Editing a nanobody against a RidA family protein

The target is a RidA family protein from Gammaproteobacteria: MQKDIISTDKAPQAIGTYSQAISVMGGTTVYLSGQIPLIPETMEMVEGDISTQIHQVFKNLTAVCEAADGDLNNIVKLNIFLTDLGHFPIVNTIMAQYFAQPYPARAAVGVKELPKAAQVEMDAVFVK

The starting design is a 117-residue nanobody: QVQLQESGGGLVEAGGSLRLSCLGSGLTSRLINVGWFRQAPGKEREFVASIILLGSITNYADSVKGRFTISRDNAKNTVYLQMSSLKPEDTAVYYCAGELKDLSDVWGQGTQVTVSS

Predicted complex (target, then binder):
Amino acid sequence: MQKDIISTDKAPQAIGTYSQAISVMGGTTVYLSGQIPLIPETMEMVEGDISTQIHQVFKNLTAVCEAADGDLNNIVKLNIFLTDLGHFPIVNTIMAQYFAQPYPARAAVGVKELPKAAQVEMDAVFVK
Amino acid sequence: QVQLQESGGGLVEAGGSLRLSCLGSGLTSRLINVGWFRQAPGKEREFVASIILLGSITNYADSVKGRFTISRDNAKNTVYLQMSSLKPEDTAVYYCAGELKDLSDVWGQGTQVTVSS
């Protein structure tokens, strides 16, 4: 599997924790379903502020990545859904704690509602 | 609106040091990330370093790791790039860029760094 960053100054360049594009040659592509901040053992929403909830989402994604015999750095595309885009700077900071460069391609979208009244959900594309 | 202004560029001999400054003005509370990019003649502009302002988390291009340090001074609304062990390959126009909360960006006009051998 070969993974390369694609960048160009002819489009807005990535300043934050993302890449303009990632190209992948070979490997197994795994599509990760969306994760909300549920605790796997209880299926209840984790208690705490938005930071705590974002950490739980990354923990859940990590577990799925490990079941696919990899880790979060195999993620090449991350989609972030927030009911309040004002929380995006917090996602941006926490994401840097879980990912190493090169960062995945990324989109963030404000949405009206998420399952179980969650404030954050993420899905991803993983390649190993 | 947010404005960024670079300063501190100049001519320096190989092995030397230089400190670049990026002064923010206007609605600087809207900034979430600040980065440094550079462009050598005839080349595409490339990433050098960035700092995520919330938590002061830093990132570096491989070509500058261990030689460059990005930092911030909140009281002065300034982000710095401390450059050490400079090489002729570091010669470029250096740009400061900021990402705002709405994911739009703002760019400075650039400062020239020239490293003589």

Residues are numbered sequentially along each chain, without an antibody scheme. All structures and effects on binding described here are computed, and none has been measured in a laboratory.

The nanobody sits across two neighbouring surfaces. On a helical stretch of the target, binder I32 rests against F88 and P89, binder N33 hydrogen bonds to N92, and binder L103 meets F88, while I52, L54 and I57 of CDR2 gather around target T93. Along a loop near the target's N-terminus, binder F37, A97, E99 and D105 surround target I15, and framework R45 hydrogen bonds to target D9 and Q13. Binder N59 adds a hydrogen bond to target Y103.

Each mutant is made from, and compared with, the parent sequence, meaning the best design so far. All edits are in the binder.

1. Under D105->Q, predicted binding to the target is better. The CDR3 aspartate touches only target I15, whereas glutamine also reaches target P12 and hydrogen bonds to the backbone of target Q13. Binder E99 gains a hydrogen bond to target Y18 as well. An extra methylene and an amide donor probably suit this loop's backbone. The edit joins the parent sequence.

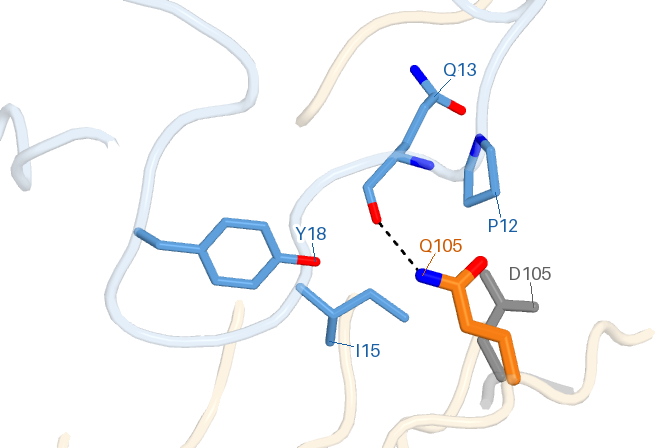
D105->Q beside target P12, Q13, I15 and Y18, with the old side chain in gray, the new one in orange and target residues in blue. The close-ups each come from a single predicted structure, whose polar contacts are dashed; the discussion ignores those that don't recur across predictions.

2. G35->D is predicted to weaken binding greatly. The CDR1 glycine only grazes target I15, and with aspartate no reliable pose emerges. A likely reason is that the edit puts bulk and charge beside a hydrophobic side chain. Glycine stays.

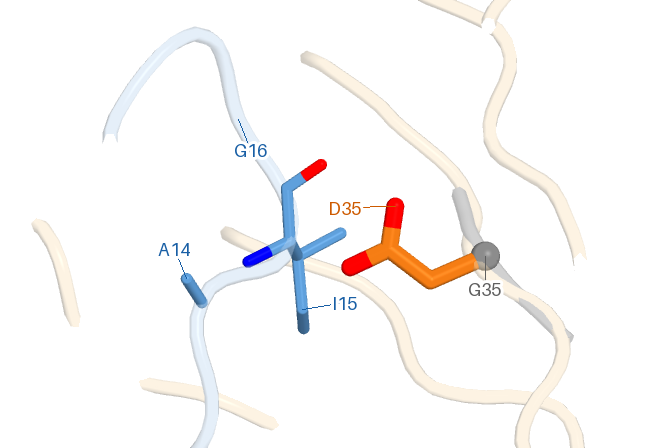
G35->D laid onto the earlier design's pose, near target A14, I15 and G16.

3. With the parent sequence as the baseline, E99->W sharply lowers predicted affinity. The CDR3 glutamate lies against target I15 and hydrogen bonds to target Y18, while the mutant cannot be placed with confidence. The indole may be too large, or the carboxylate may be needed. The edit is dropped.

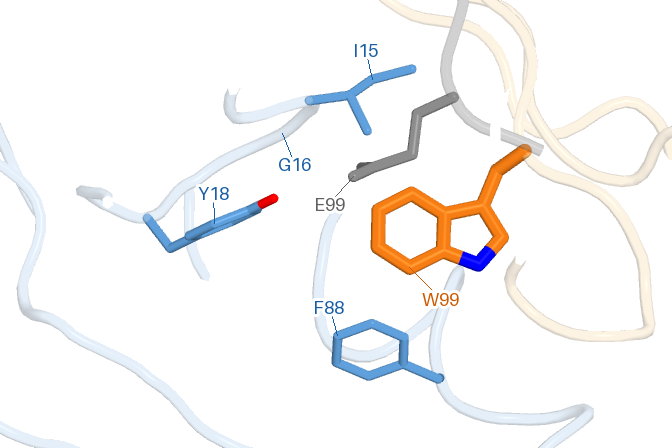
E99->W with target I15, G16, Y18 and F88.

4. Under L103->H, modelled binding is essentially unaffected. Histidine at this CDR3 position leans on target F88 as leucine does, suggesting that the contact does not require an aliphatic side chain. Binder E99 trades its hydrogen bond to target Y18 for one to the backbone of target G16. The parent sequence keeps leucine.

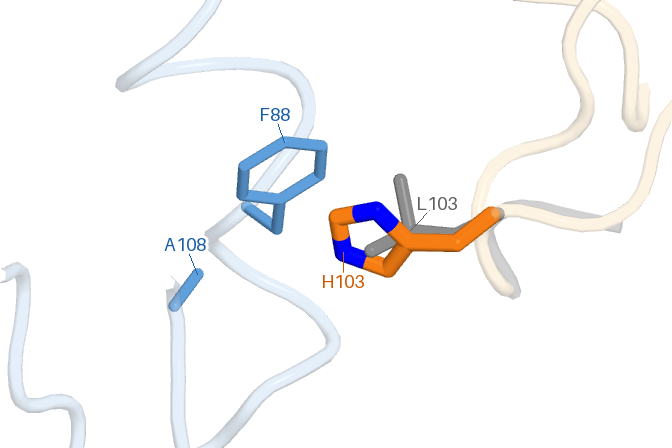
L103->H with target F88 and A108.

5. L54->I/L103->R leaves predicted binding about unchanged. In CDR2, isoleucine still touches target T93, though the backbone hydrogen bond there disappears. Arginine keeps the contact with target F88 but brings its charge near target R106. Elsewhere, binder K101 meets target P89, and binder E99 again switches from target Y18 to G16. Gains and losses may cancel, and neither edit is kept.

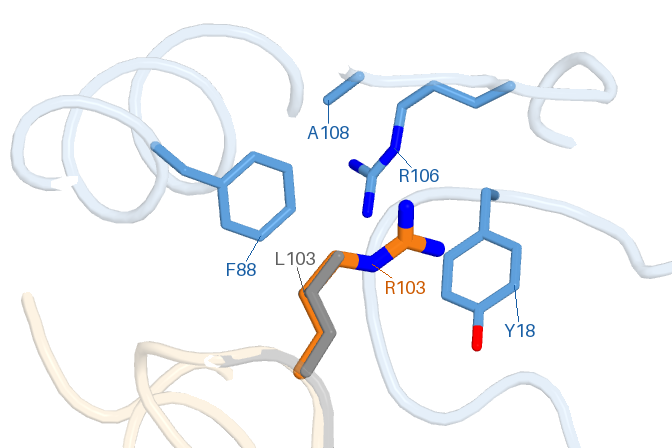
L103->R with target Y18, F88, R106 and A108.

6. Relative to the parent sequence, E99->I lowers computed affinity steeply. No dependable pose replaces the one in which glutamate contacts target I15 and Y18. Isoleucine is much smaller than tryptophan, so bulk alone is an unlikely explanation for both results. The position seems to need a polar tip, and glutamate stays.

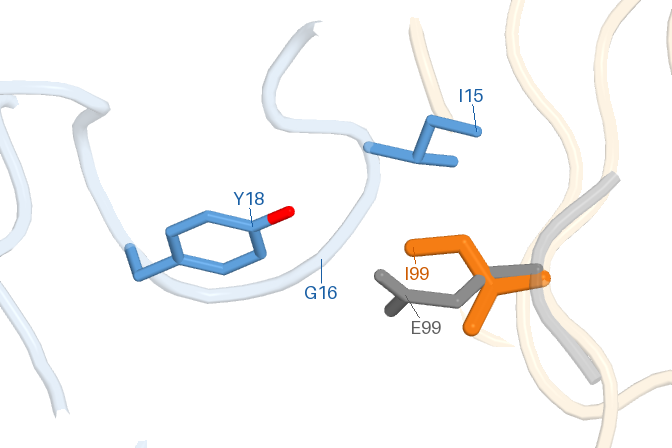
E99->I laid onto the earlier design's pose, near target I15, G16 and Y18.

7. Under A97->L/Q105->F, binding is predicted to be far worse. Both original CDR3 residues touch target I15, and the mutant has no trustworthy placement. Leucine may crowd the loop, and a phenylalanine side chain cannot hydrogen bond to the backbone of target Q13. The two effects cannot be separated, and both edits are discarded.

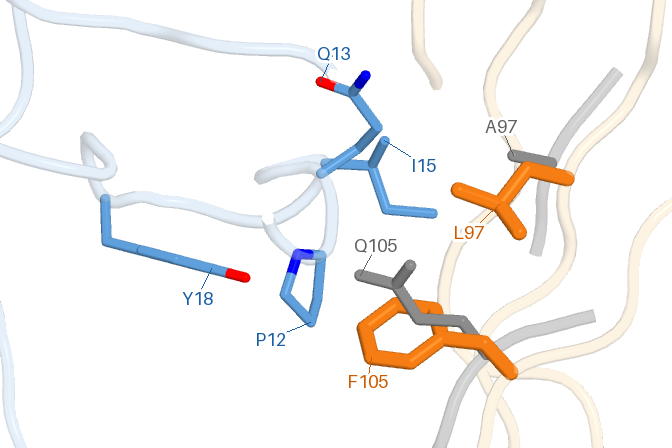
A97->L/Q105->F with target P12, Q13, I15 and Y18.

8. N33->D/L53->I strengthens modelled binding. Aspartate in CDR1 preserves asparagine's contacts with target I15 and G16 and its hydrogen bond to target N92. Position 53 in CDR2 has no lasting target contact with either side chain. The only gain is that binder E99 now rests against target Y18, so the contacts do not reveal which edit matters. Both are carried forward.

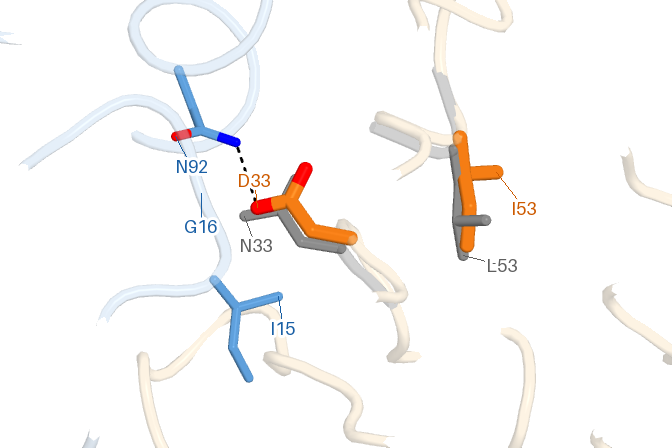
N33->D/L53->I with target I15, G16 and N92.

9. Against the updated parent sequence, Q105->N lowers predicted affinity. Asparagine merely brushes target P12, Q13 and I15, without glutamine's hydrogen bond to the backbone, and binder E99 loses hold of target Y18. Asparagine is as short as the original aspartate, which suggests that the amide helps only when it can reach. Glutamine stays.

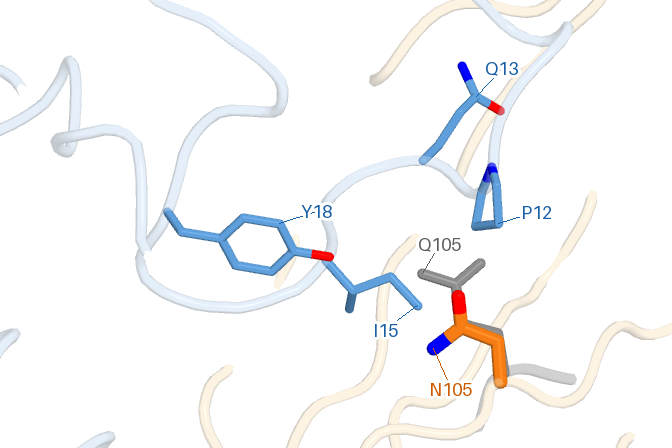
Q105->N with target P12, Q13, I15 and Y18.

10. Under G98->D, computed binding is worse. Either residue at this CDR3 position makes only glancing contact with target I15, but binder D33 loses target G16 and binder Q105 loses target P12. The added side chain may displace its neighbours, and it is not retained.

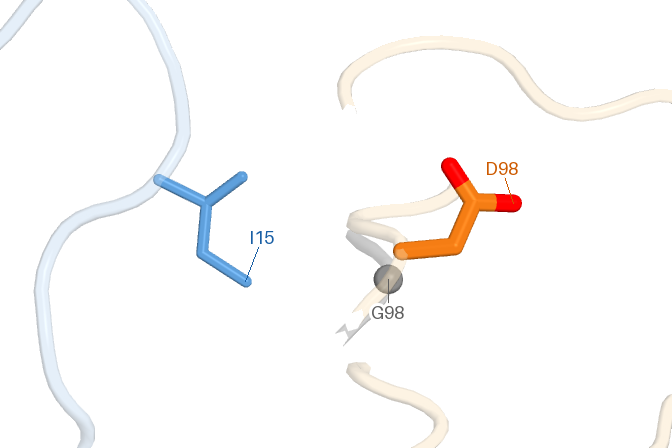
G98->D with target I15.

11. L54->F is expected to weaken binding. Leucine sits against target T93, whereas phenylalanine finds no stable partner. Binder I53 takes up contact with T93, but binder I52 loses target T17 and T93, and binder D33 loses its hydrogen bond to target N92. The ring seems to shift how CDR2 lies on the helix. Leucine stays.

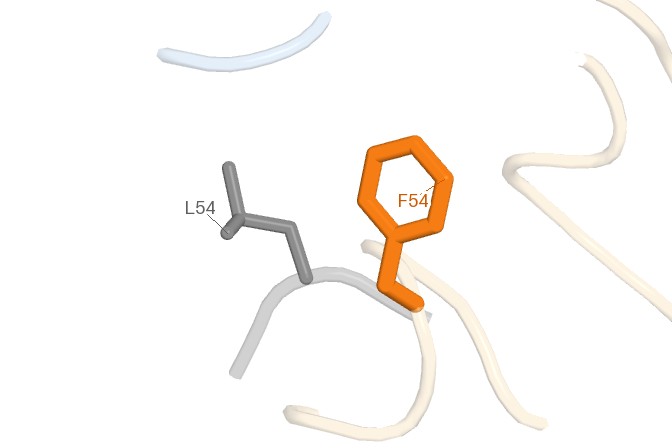
L54->F with the old binder laid onto the new pose and no target residue close enough to draw.

12. With the parent sequence as the baseline, S50->V greatly lowers modelled affinity. Serine and valine at this CDR2 position both scarcely touch target I15. Farther away, binder R45 loses its packing against target D9 and its backbone hydrogen bond to target Q13, and binder D33 loses target G16, although binder F47 gains target Q101. The branched side chain may unseat the target loop indirectly. Serine stays.

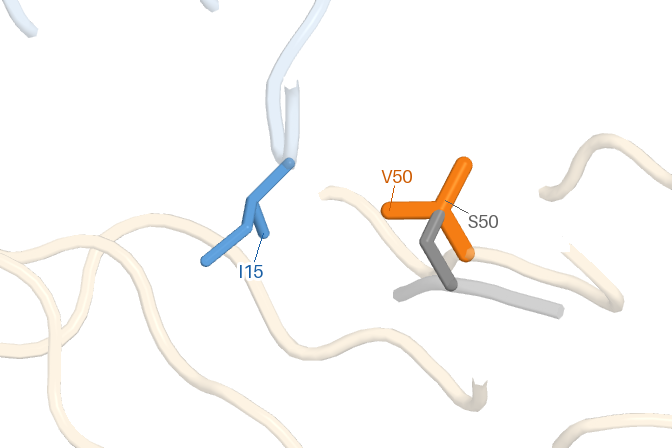
S50->V with target I15.

13. Under I32->L, predicted binding is better. This CDR1 side chain moves from target F88 and P89 to target P89 and N92. Leucine branches farther from the backbone and may fit the helix more comfortably. The contacts explain this only partly, since binder I52 loses target T93 and binder Q105 loses target P12. The edit enters the parent sequence.

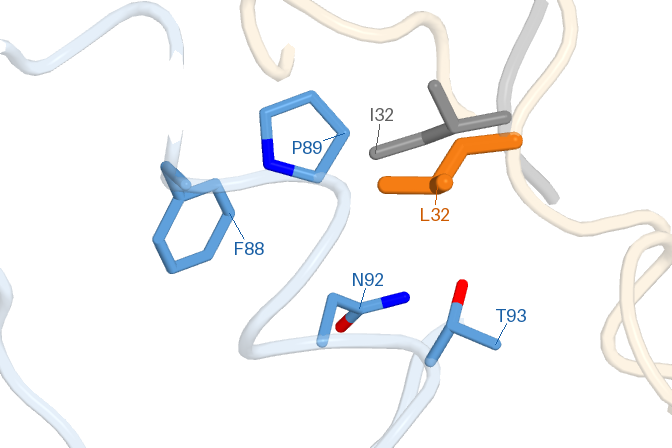
I32->L with target F88, P89, N92 and T93.

14. D33->N weakens binding in the prediction. Asparagine still lies against target I15 and G16, but the hydrogen bond to target N92 goes, as does binder E99's packing against target Y18. This reversal isolates half of mutant 8 and supports a contribution from aspartate. Asparagine makes the same bond in earlier designs, so the carboxylate may simply be a more dependable acceptor. Aspartate stays.

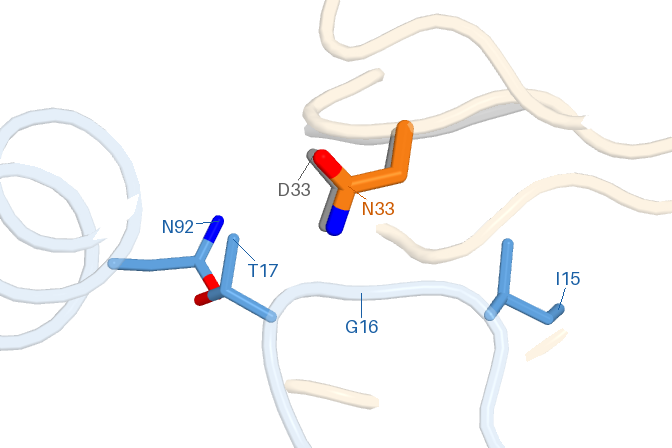
D33->N with target I15, G16, T17 and N92.

15. Compared with a parent sequence that now carries L32, G98->D lowers expected affinity. Its contact with target I15 remains marginal, while binder L32 loses target P89 and binder D33 loses target I15 and G16. As in mutant 10, the losses fall on other residues, suggesting little room for aspartate here. Glycine stays.

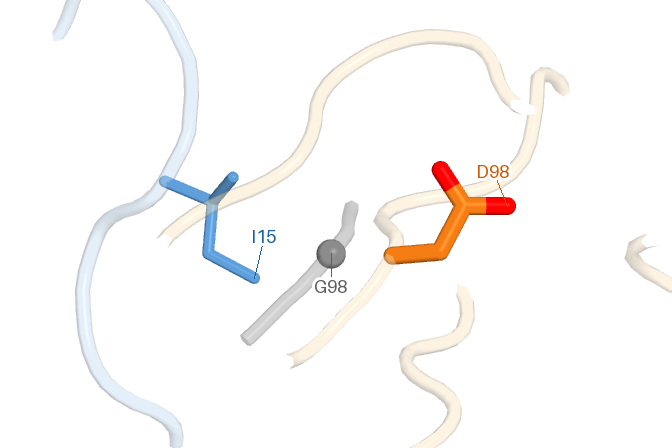
G98->D beside target I15.

16. Under I53->L, computed binding is about the same. Neither isomer holds a persistent contact with the target. Together with mutant 14, this points to N33->D as the useful edit in mutant 8. The parent sequence keeps isoleucine.

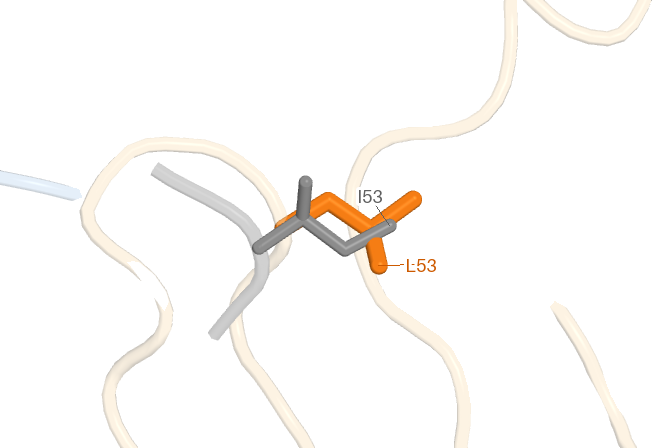
I53->L, with no target residue close enough to draw.

17. V34->A leaves predicted binding roughly unchanged. Both valine and alanine at this CDR1 position only skim target I15, so the two missing methyl groups probably contribute little to the interface. The edit is not carried forward.

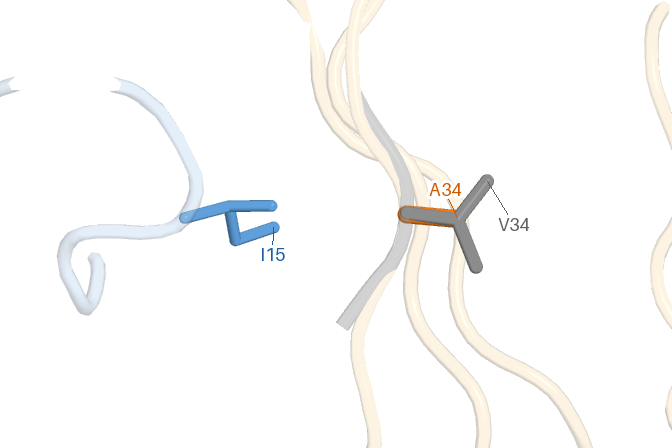
V34->A with target I15.

The best design overall carries I32->L/N33->D/L53->I/D105->Q: QVQLQESGGGLVEAGGSLRLSCLGSGLTSRLLDVGWFRQAPGKEREFVASIIILGSITNYADSVKGRFTISRDNAKNTVYLQMSSLKPEDTAVYYCAGELKDLSQVWGQGTQVTVSS

It is predicted to bind far better than the starting design, with moderate confidence in the modelled interface.

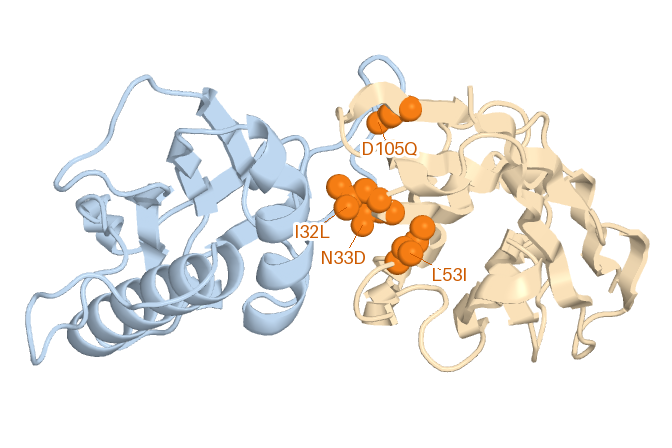
The final complex, with the target in pale blue, the binder in pale orange and side chains that differ from the start as orange spheres.

Against this target, the predictions favor a binder that encloses target I15 and makes hydrogen bonds around it. Binder Q105 has the length to reach the backbone of target Q13, binder E99 offers a carboxylate to target Y18, and binder D33 links the loop to target N92. Framework F37 and R45 also hold this loop, though neither is tested by an edit.

On the helix, the predictions favor medium-sized aliphatic side chains, with binder L32 against target P89 and N92 and binder L54 against target T93. Binder position 103, beside target F88, appears more permissive, and binder positions 34 and 53 tolerate the conservative edits tried.

The binder edits that the predictions advise against are hydrophobic replacements for E99, a shorter side chain at 105, phenylalanine at 54, and enlarging 97 and 105 together. They also favor leaving binder G35, S50 and G98 small: these residues hardly touch target I15, yet every larger replacement tried lowers predicted affinity.